A nanobody against ribosomal protein uS15

Our target is uS15, a protein of the small ribosomal subunit, here from Verrucomicrobiota.

Target sequence: MTQGIDKQQIIEDFKINPKDTGSSEVQIALVTARIKHLTGHLKLHPKDFHSRKGLIALTNLRRKHLNYLKKKDLEKYNDMLQRLSLRR

Starting nanobody: QVQLVETGGGLVQPGGSLKLSCAASGSTSDIYRMGWYRQAPGKQRELVATMFGGGTTKSEDSVKGRFTISRDNAKNTVYLQMNSLKPEDTAVYYCNARDMALLGASYWGQGTQVTVSS

This is the structural model for those sequences.
Amino acid sequence: MTQGIDKQQIIEDFKINPKDTGSSEVQIALVTARIKHLTGHLKLHPKDFHSRKGLIALTNLRRKHLNYLKKKDLEKYNDMLQRLSLRR
Amino acid sequence: QVQLVETGGGLVQPGGSLKLSCAASGSTSDIYRMGWYRQAPGKQRELVATMFGGGTTKSEDSVKGRFTISRDNAKNTVYLQMNSLKPEDTAVYYCNARDMALLGASYWGQGTQVTVSS
Repeated sequence: MTQGIDKQQIIEDFKINPKDTGSSEVQIALVTARIKHLTGHLKLHPKDFHSRKGLIALTNLRRKHLNYLKKKDLEKYNDMLQRLSLRR
Repeated sequence: QVQLVETGGGLVQPGGSLKLSCAASGSTSDIYRMGWYRQAPGKQRELVATMFGGGTTKSEDSVKGRFTISRDNAKNTVYLQMNSLKPEDTAVYYCNARDMALLGASYWGQGTQVTVSS
């Protein structure tokens, strides 16, 4: 169950400028938060196959954003991996 | 469910030093940011210093060069080393942690008083 919490905290923590609401960095962070939330949900509801399909889709989406950021700006890509504790 | 416990506050003379500790316990695996805020009487709570996964930090300009944030990942503990303390640093210092699985929602400690006075 989503808690209905405003996503603004994630956006504030990862924005690249004051007006940023949609950069690759913000999108990677938001997708990572959704992945972690859904992973926790599936530990409690392992037969929720709809949510499992959603998790796979989010994982693929994050990979696409990360690949794009890596091509665009390797330094920022590495910074995002470190800040989010993600592996290559 | 994350619990944050601050220690290390106290009374100190101007120019002195203190080291604050914040130990996190409970379900801590999704915490992506831990750090310190402070609130002086009659003022709004403000960020002092924070640390992300991988060690990236942010700190308030007024404390740069004087305060250093560090952590011990094995103990889920962050520290704030406060040097060259000024009366203006007097405040309640709160530990804060943000949880990625809860969309950045915060956990807060109870606060520890730091008083800098002659």

The site is mostly helical. On the target, hydrophobic Ile10, Phe14 and Ala33 lie among charged Asp13, Lys36 and Arg83. We number each chain sequentially, without an antibody scheme.

From the binder's CDR1, Asp30 forms a salt bridge with Lys36, while Tyr32 and Arg33 meet Asp13. In CDR2, Phe52 rests against Asp13, Phe14 and Arg83. From CDR3, Arg98 reaches Gln9 and Asp13, and Met100, Ala101 and Leu103 lie along the helix bearing Ala33.

The structures are models, so every binding effect we discuss is a prediction rather than a measurement. Each step mutates the incumbent, our best design so far.

Step 1. In terms of predicted binding, L103Y is an improvement over the incumbent. The binder's leucine packs against target Ala33; tyrosine keeps that contact and extends to Arg34. Its broad ring probably covers more of the helix surface. We carry Tyr103 forward.

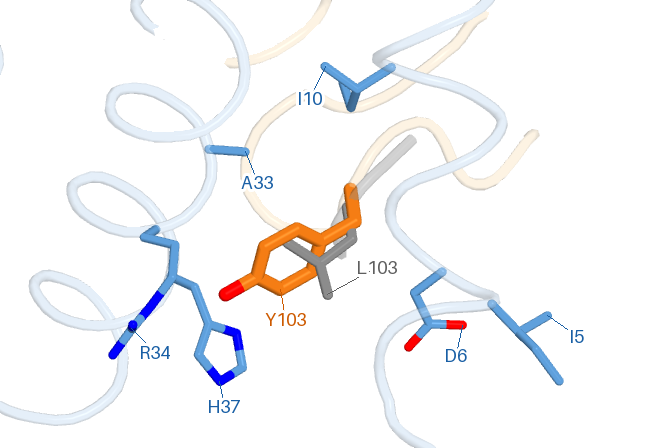
L103Y near target Ala33 and Arg34, with the old side chain gray, the new one orange and target residues blue. Here and below, any dashes link polar atoms that lie close in one sampled model; the text follows the consensus of the predictions, so the two can differ.

Step 2. For Y32N/R33S, the computed binding verdict is much worse. Binder Tyr32 normally covers Ile10, Asp13 and Phe14 and hydrogen-bonds to Asp13, which Arg33 holds in a salt bridge. With a ring and a charge removed together, the model cannot place the binder reliably, and we cannot apportion the blame.

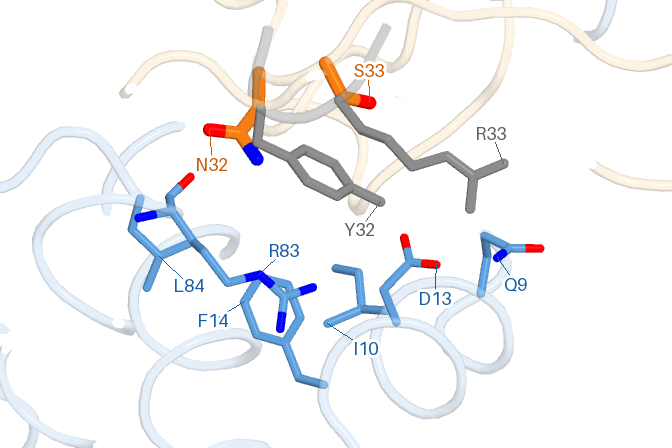
Y32N/R33S, with target Ile10, Asp13 and Phe14.

Step 3. G53S/Y103L is expected to lower affinity sharply. In CDR2, serine replaces a glycine that only grazes the target, and it hydrogen-bonds to Ser85 and the Arg83 backbone. Binder Thr56 also gains a bond to Asp79. But returning to Leu103 gives up Arg34, which probably explains part of the loss; the serine's own effect is unresolved.

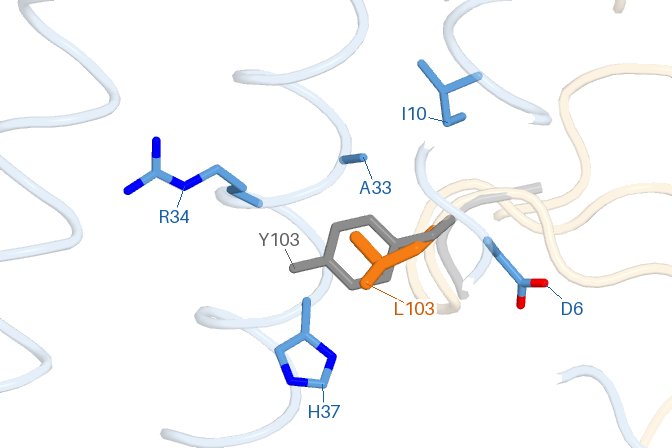
Y103L, with target Ala33, Arg34 and His37.

Step 4. The binder with K58P/G104N is a far weaker predicted hit than the incumbent. Neither lysine nor proline at 58 holds a steady contact, and Asn104 only brushes Asp6 and Gln9. Yet the pose shifts: binder Tyr32 leaves Ile10, and Ala101 leaves Lys36 and His37. Either adding proline or removing glycine could restrict the backbone.

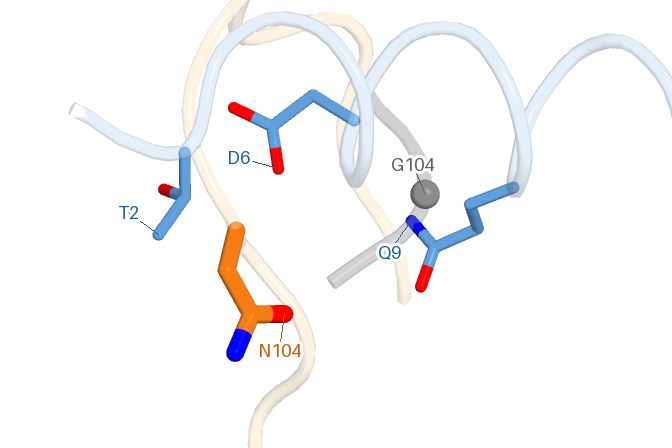
G104N near target Asp6 and Gln9, with the old binder laid onto the new pose.

Step 5. The Y103V/S106N variant is modelled to bind much less tightly. Valine abandons Ala33 and Arg34 for Gln3 and Gly4, near the target's N-terminus, while Asn106 merely skims Gln9. Binder Thr56 gains its bond to Asp79, but Tyr32 and Met100 both lose Ile10, suggesting that the hydrophobic center of the interface loosens.

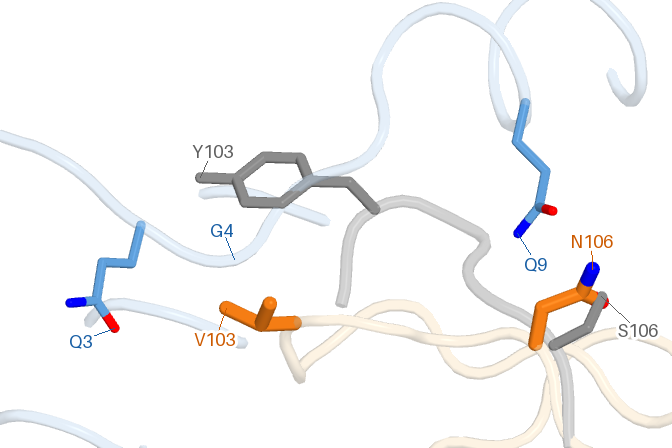
Y103V/S106N near target Gln3, Gly4 and Gln9, with the old binder laid onto the new pose.

Step 6. For predicted binding, Y103K is a large step backward. Lysine finds no lasting partner, binder Tyr32 loses Ile10, and Ala101 loses its backbone hydrogen bond to His37. A flexible, positive chain seems a poor substitute for a ring beside target Ala33 and Arg34.

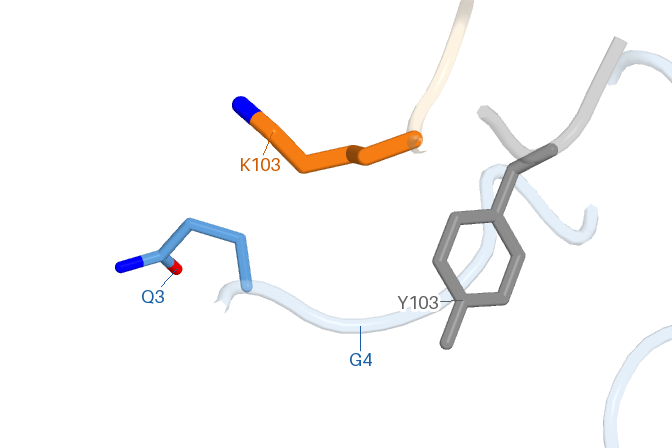
Y103K near target Gln3 and Gly4, with the old binder laid onto the new pose.

Step 7. With Y32H, the computed verdict is worse. Histidine preserves the hydrogen bond to target Asp13 and the packing on Phe14, but no longer packs against Ile10 or Asp13. The hydrogen bond alone appears insufficient, and tyrosine's larger ring probably matters too.

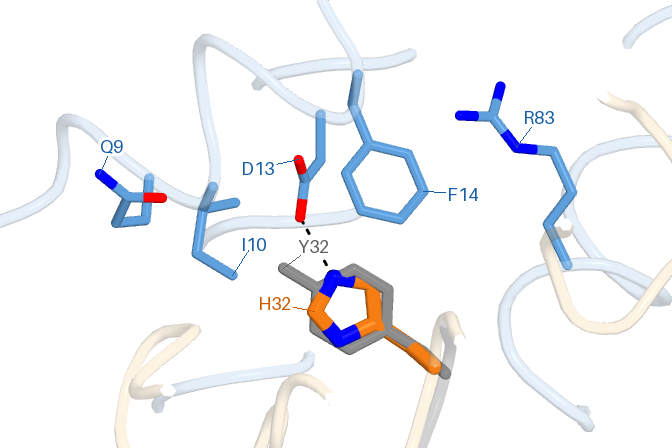
Y32H, with target Ile10, Asp13 and Phe14.

Step 8. Y32R is expected to reduce affinity greatly. Arginine could in principle pair with target Asp13, yet the model finds no dependable binding arrangement. The likely reason is that this position also faces Ile10 and Phe14, which suit an aromatic ring better than a charge.

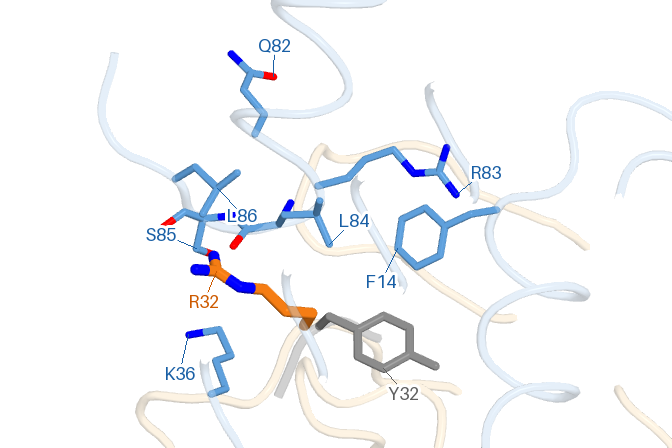
Y32R laid onto the earlier design's pose, with target Phe14, Lys36 and Arg83.

Step 9. With M100L/Y103D, we have a much weaker predicted hit. Binder Met100 spans Ile10, Phe14, Thr32, Ala33 and Lys36; leucine gains Leu84 but lets go of Ile10 and Phe14. Asp103 ends up against target Asp6, where like charges should repel, and Ala101 loses Lys36 and His37. Either mutation could be costly.

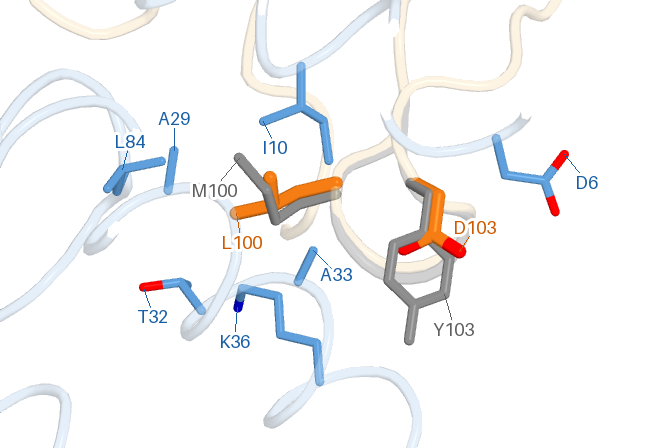
M100L/Y103D, with target Asp6, Ile10, Ala33 and Leu84.

Step 10. The M100I/Y103L variant is predicted to bind less tightly than the incumbent. Isoleucine keeps Thr32, Ala33 and Lys36 but misses Ile10 and Phe14, perhaps because it is branched and shorter than methionine. Leu103 moves to target Asp6, and Ala101's bond to His37 disappears. We cannot separate the two effects.

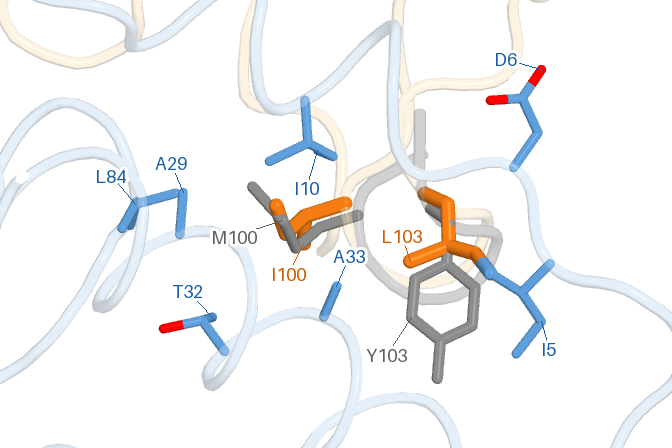
M100I/Y103L, with target Asp6, Ile10, Thr32 and Ala33.

Step 11. In modelled binding, T56S/K58H is neither a gain nor a loss. Threonine and serine at 56 both sit at the fringe of target Arg83, and histidine at 58 is as unengaged as lysine. Little changes at the interface, and the incumbent stays.

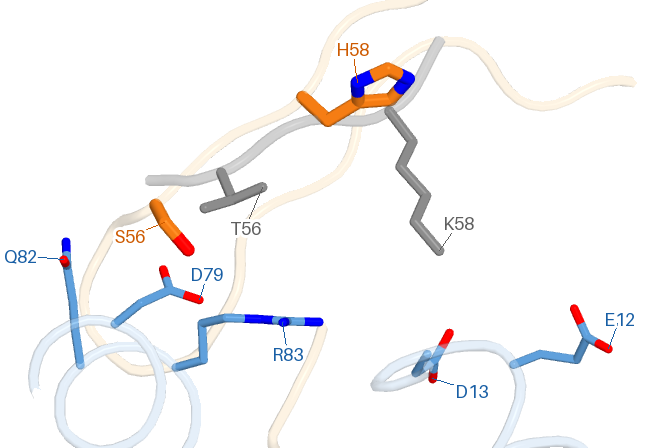
T56S/K58H, with target Asp13, Asp79 and Arg83.

Step 12. For S29T, the computed verdict is steady. Either side chain at this CDR1 position makes only glancing contact with target Lys36, so the extra methyl group seems to have little to do. We keep serine.

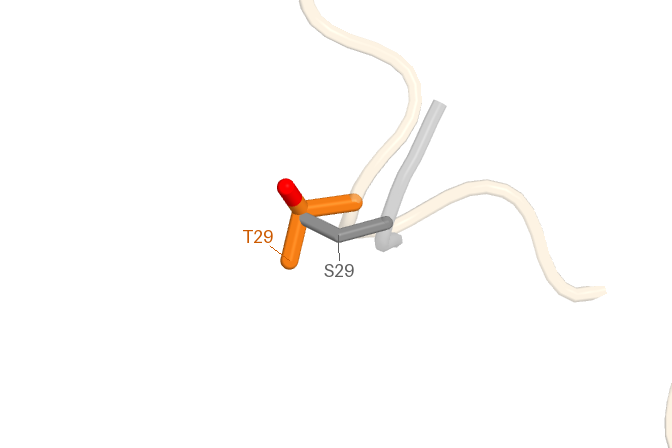
S29T, with no target residue close enough to be drawn.

Step 13. Y32K/M100I is expected to weaken affinity severely. It replaces both Tyr32 and Met100, which share the target's Ile10 and Phe14, and no trustworthy pose emerges. This echoes arginine at 32, although here the isoleucine may contribute.

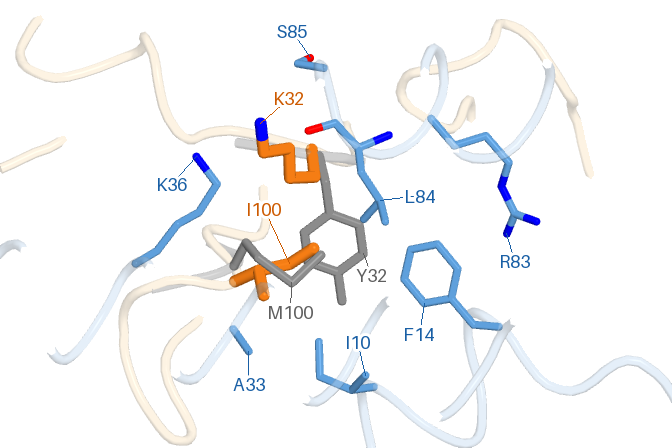
Y32K/M100I laid onto the earlier design's pose, with target Ile10, Phe14 and Ala33.

Step 14. The binder with G53N/K58R is a stronger predicted hit than the incumbent. Asn53 packs against target Arg83 and hydrogen-bonds to Ser85, and binder Thr56 bonds to Asp79. Where lysine had no steady partner, Arg58 forms a salt bridge with Asp13 and a hydrogen bond to its backbone, as its broad guanidinium group allows. These gains apparently outweigh the nearby like charge of Arg83. Neither mutation is tested alone, and we carry both forward.

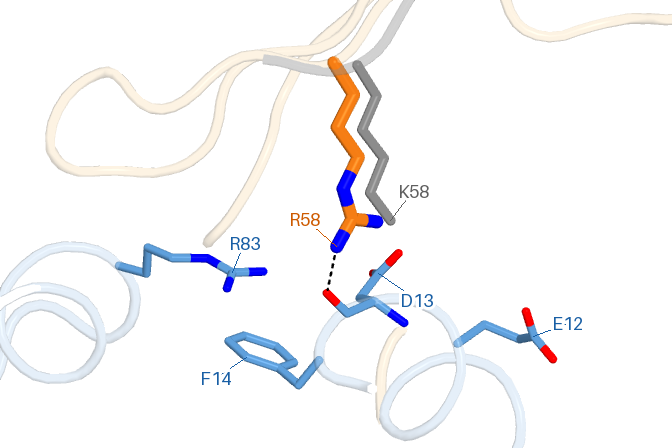
K58R, with target Glu12, Asp13, Phe14 and Arg83.

Step 15. The M100F variant is modelled to bind far less tightly. Phenylalanine retains methionine's partners and adds target Ala29 and Leu84, while binder Ser106 gains a hydrogen bond to Gln9. The contacts do not explain the loss. Perhaps a rigid ring fits this space less comfortably than a flexible chain.

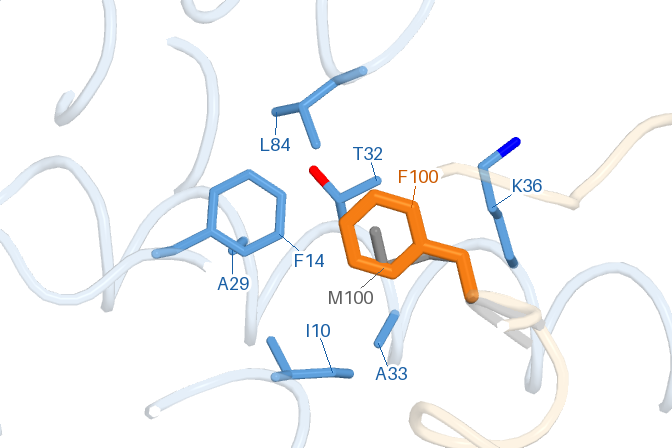
M100F, with target Ile10, Phe14, Ala29, Ala33 and Leu84.

Step 16. In predicted binding, Y103V is a major setback. The incumbent's tyrosine now lies against target Ala33, Arg34 and His37. Valine keeps Ala33 but trades the others for Asp6 and Ile10, and hydrogen bonds from binder Arg98 to Gln9 and from Ala101 to His37 vanish. The ring may therefore help seat the whole of CDR3.

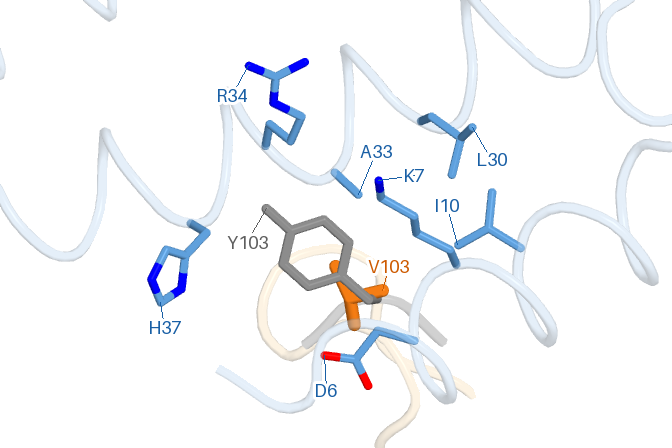
Y103V, with target Asp6, Ile10, Ala33, Arg34 and His37.

The best design is the one from step 14, carrying G53N/K58R/L103Y. Its interface is confidently modelled, and it is predicted to bind far better than the starting nanobody.

Final nanobody: QVQLVETGGGLVQPGGSLKLSCAASGSTSDIYRMGWYRQAPGKQRELVATMFNGGTTRSEDSVKGRFTISRDNAKNTVYLQMNSLKPEDTAVYYCNARDMALYGASYWGQGTQVTVSS

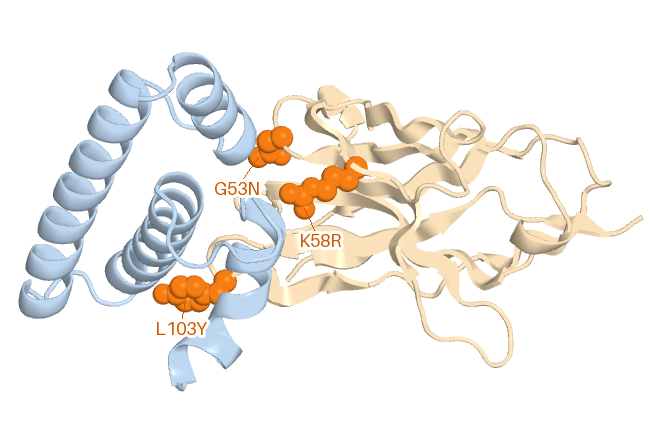
The final complex, with the target pale blue, the binder pale orange and side chains that differ from the start as orange spheres.

So what does this target want? The predictions favor covering its Ile10 and Phe14 with tyrosine at binder position 32, which also bonds to Asp13, and with slender, unbranched methionine at 100. At 103 they favor tyrosine's broad ring along Ala33, Arg34 and His37.

Around that core, the favored design surrounds target Asp13 with binder arginines at 33, 58 and 98, and offers Ser85 a polar partner in Asn53, though none of these is tested in isolation. Binder Asp30, Phe52 and Ala101 keep their contacts and are never varied, while position 29 tolerates a conservative swap.

The predictions argue against a smaller or positively charged side chain at 32, an aliphatic or charged one at 103, and phenylalanine at 100. Branched residues at 100, and K58P/G104N, also fare poorly, though only as paired mutations. Extra contacts alone are no guarantee: the favored changes add to the interface while leaving its existing core in place.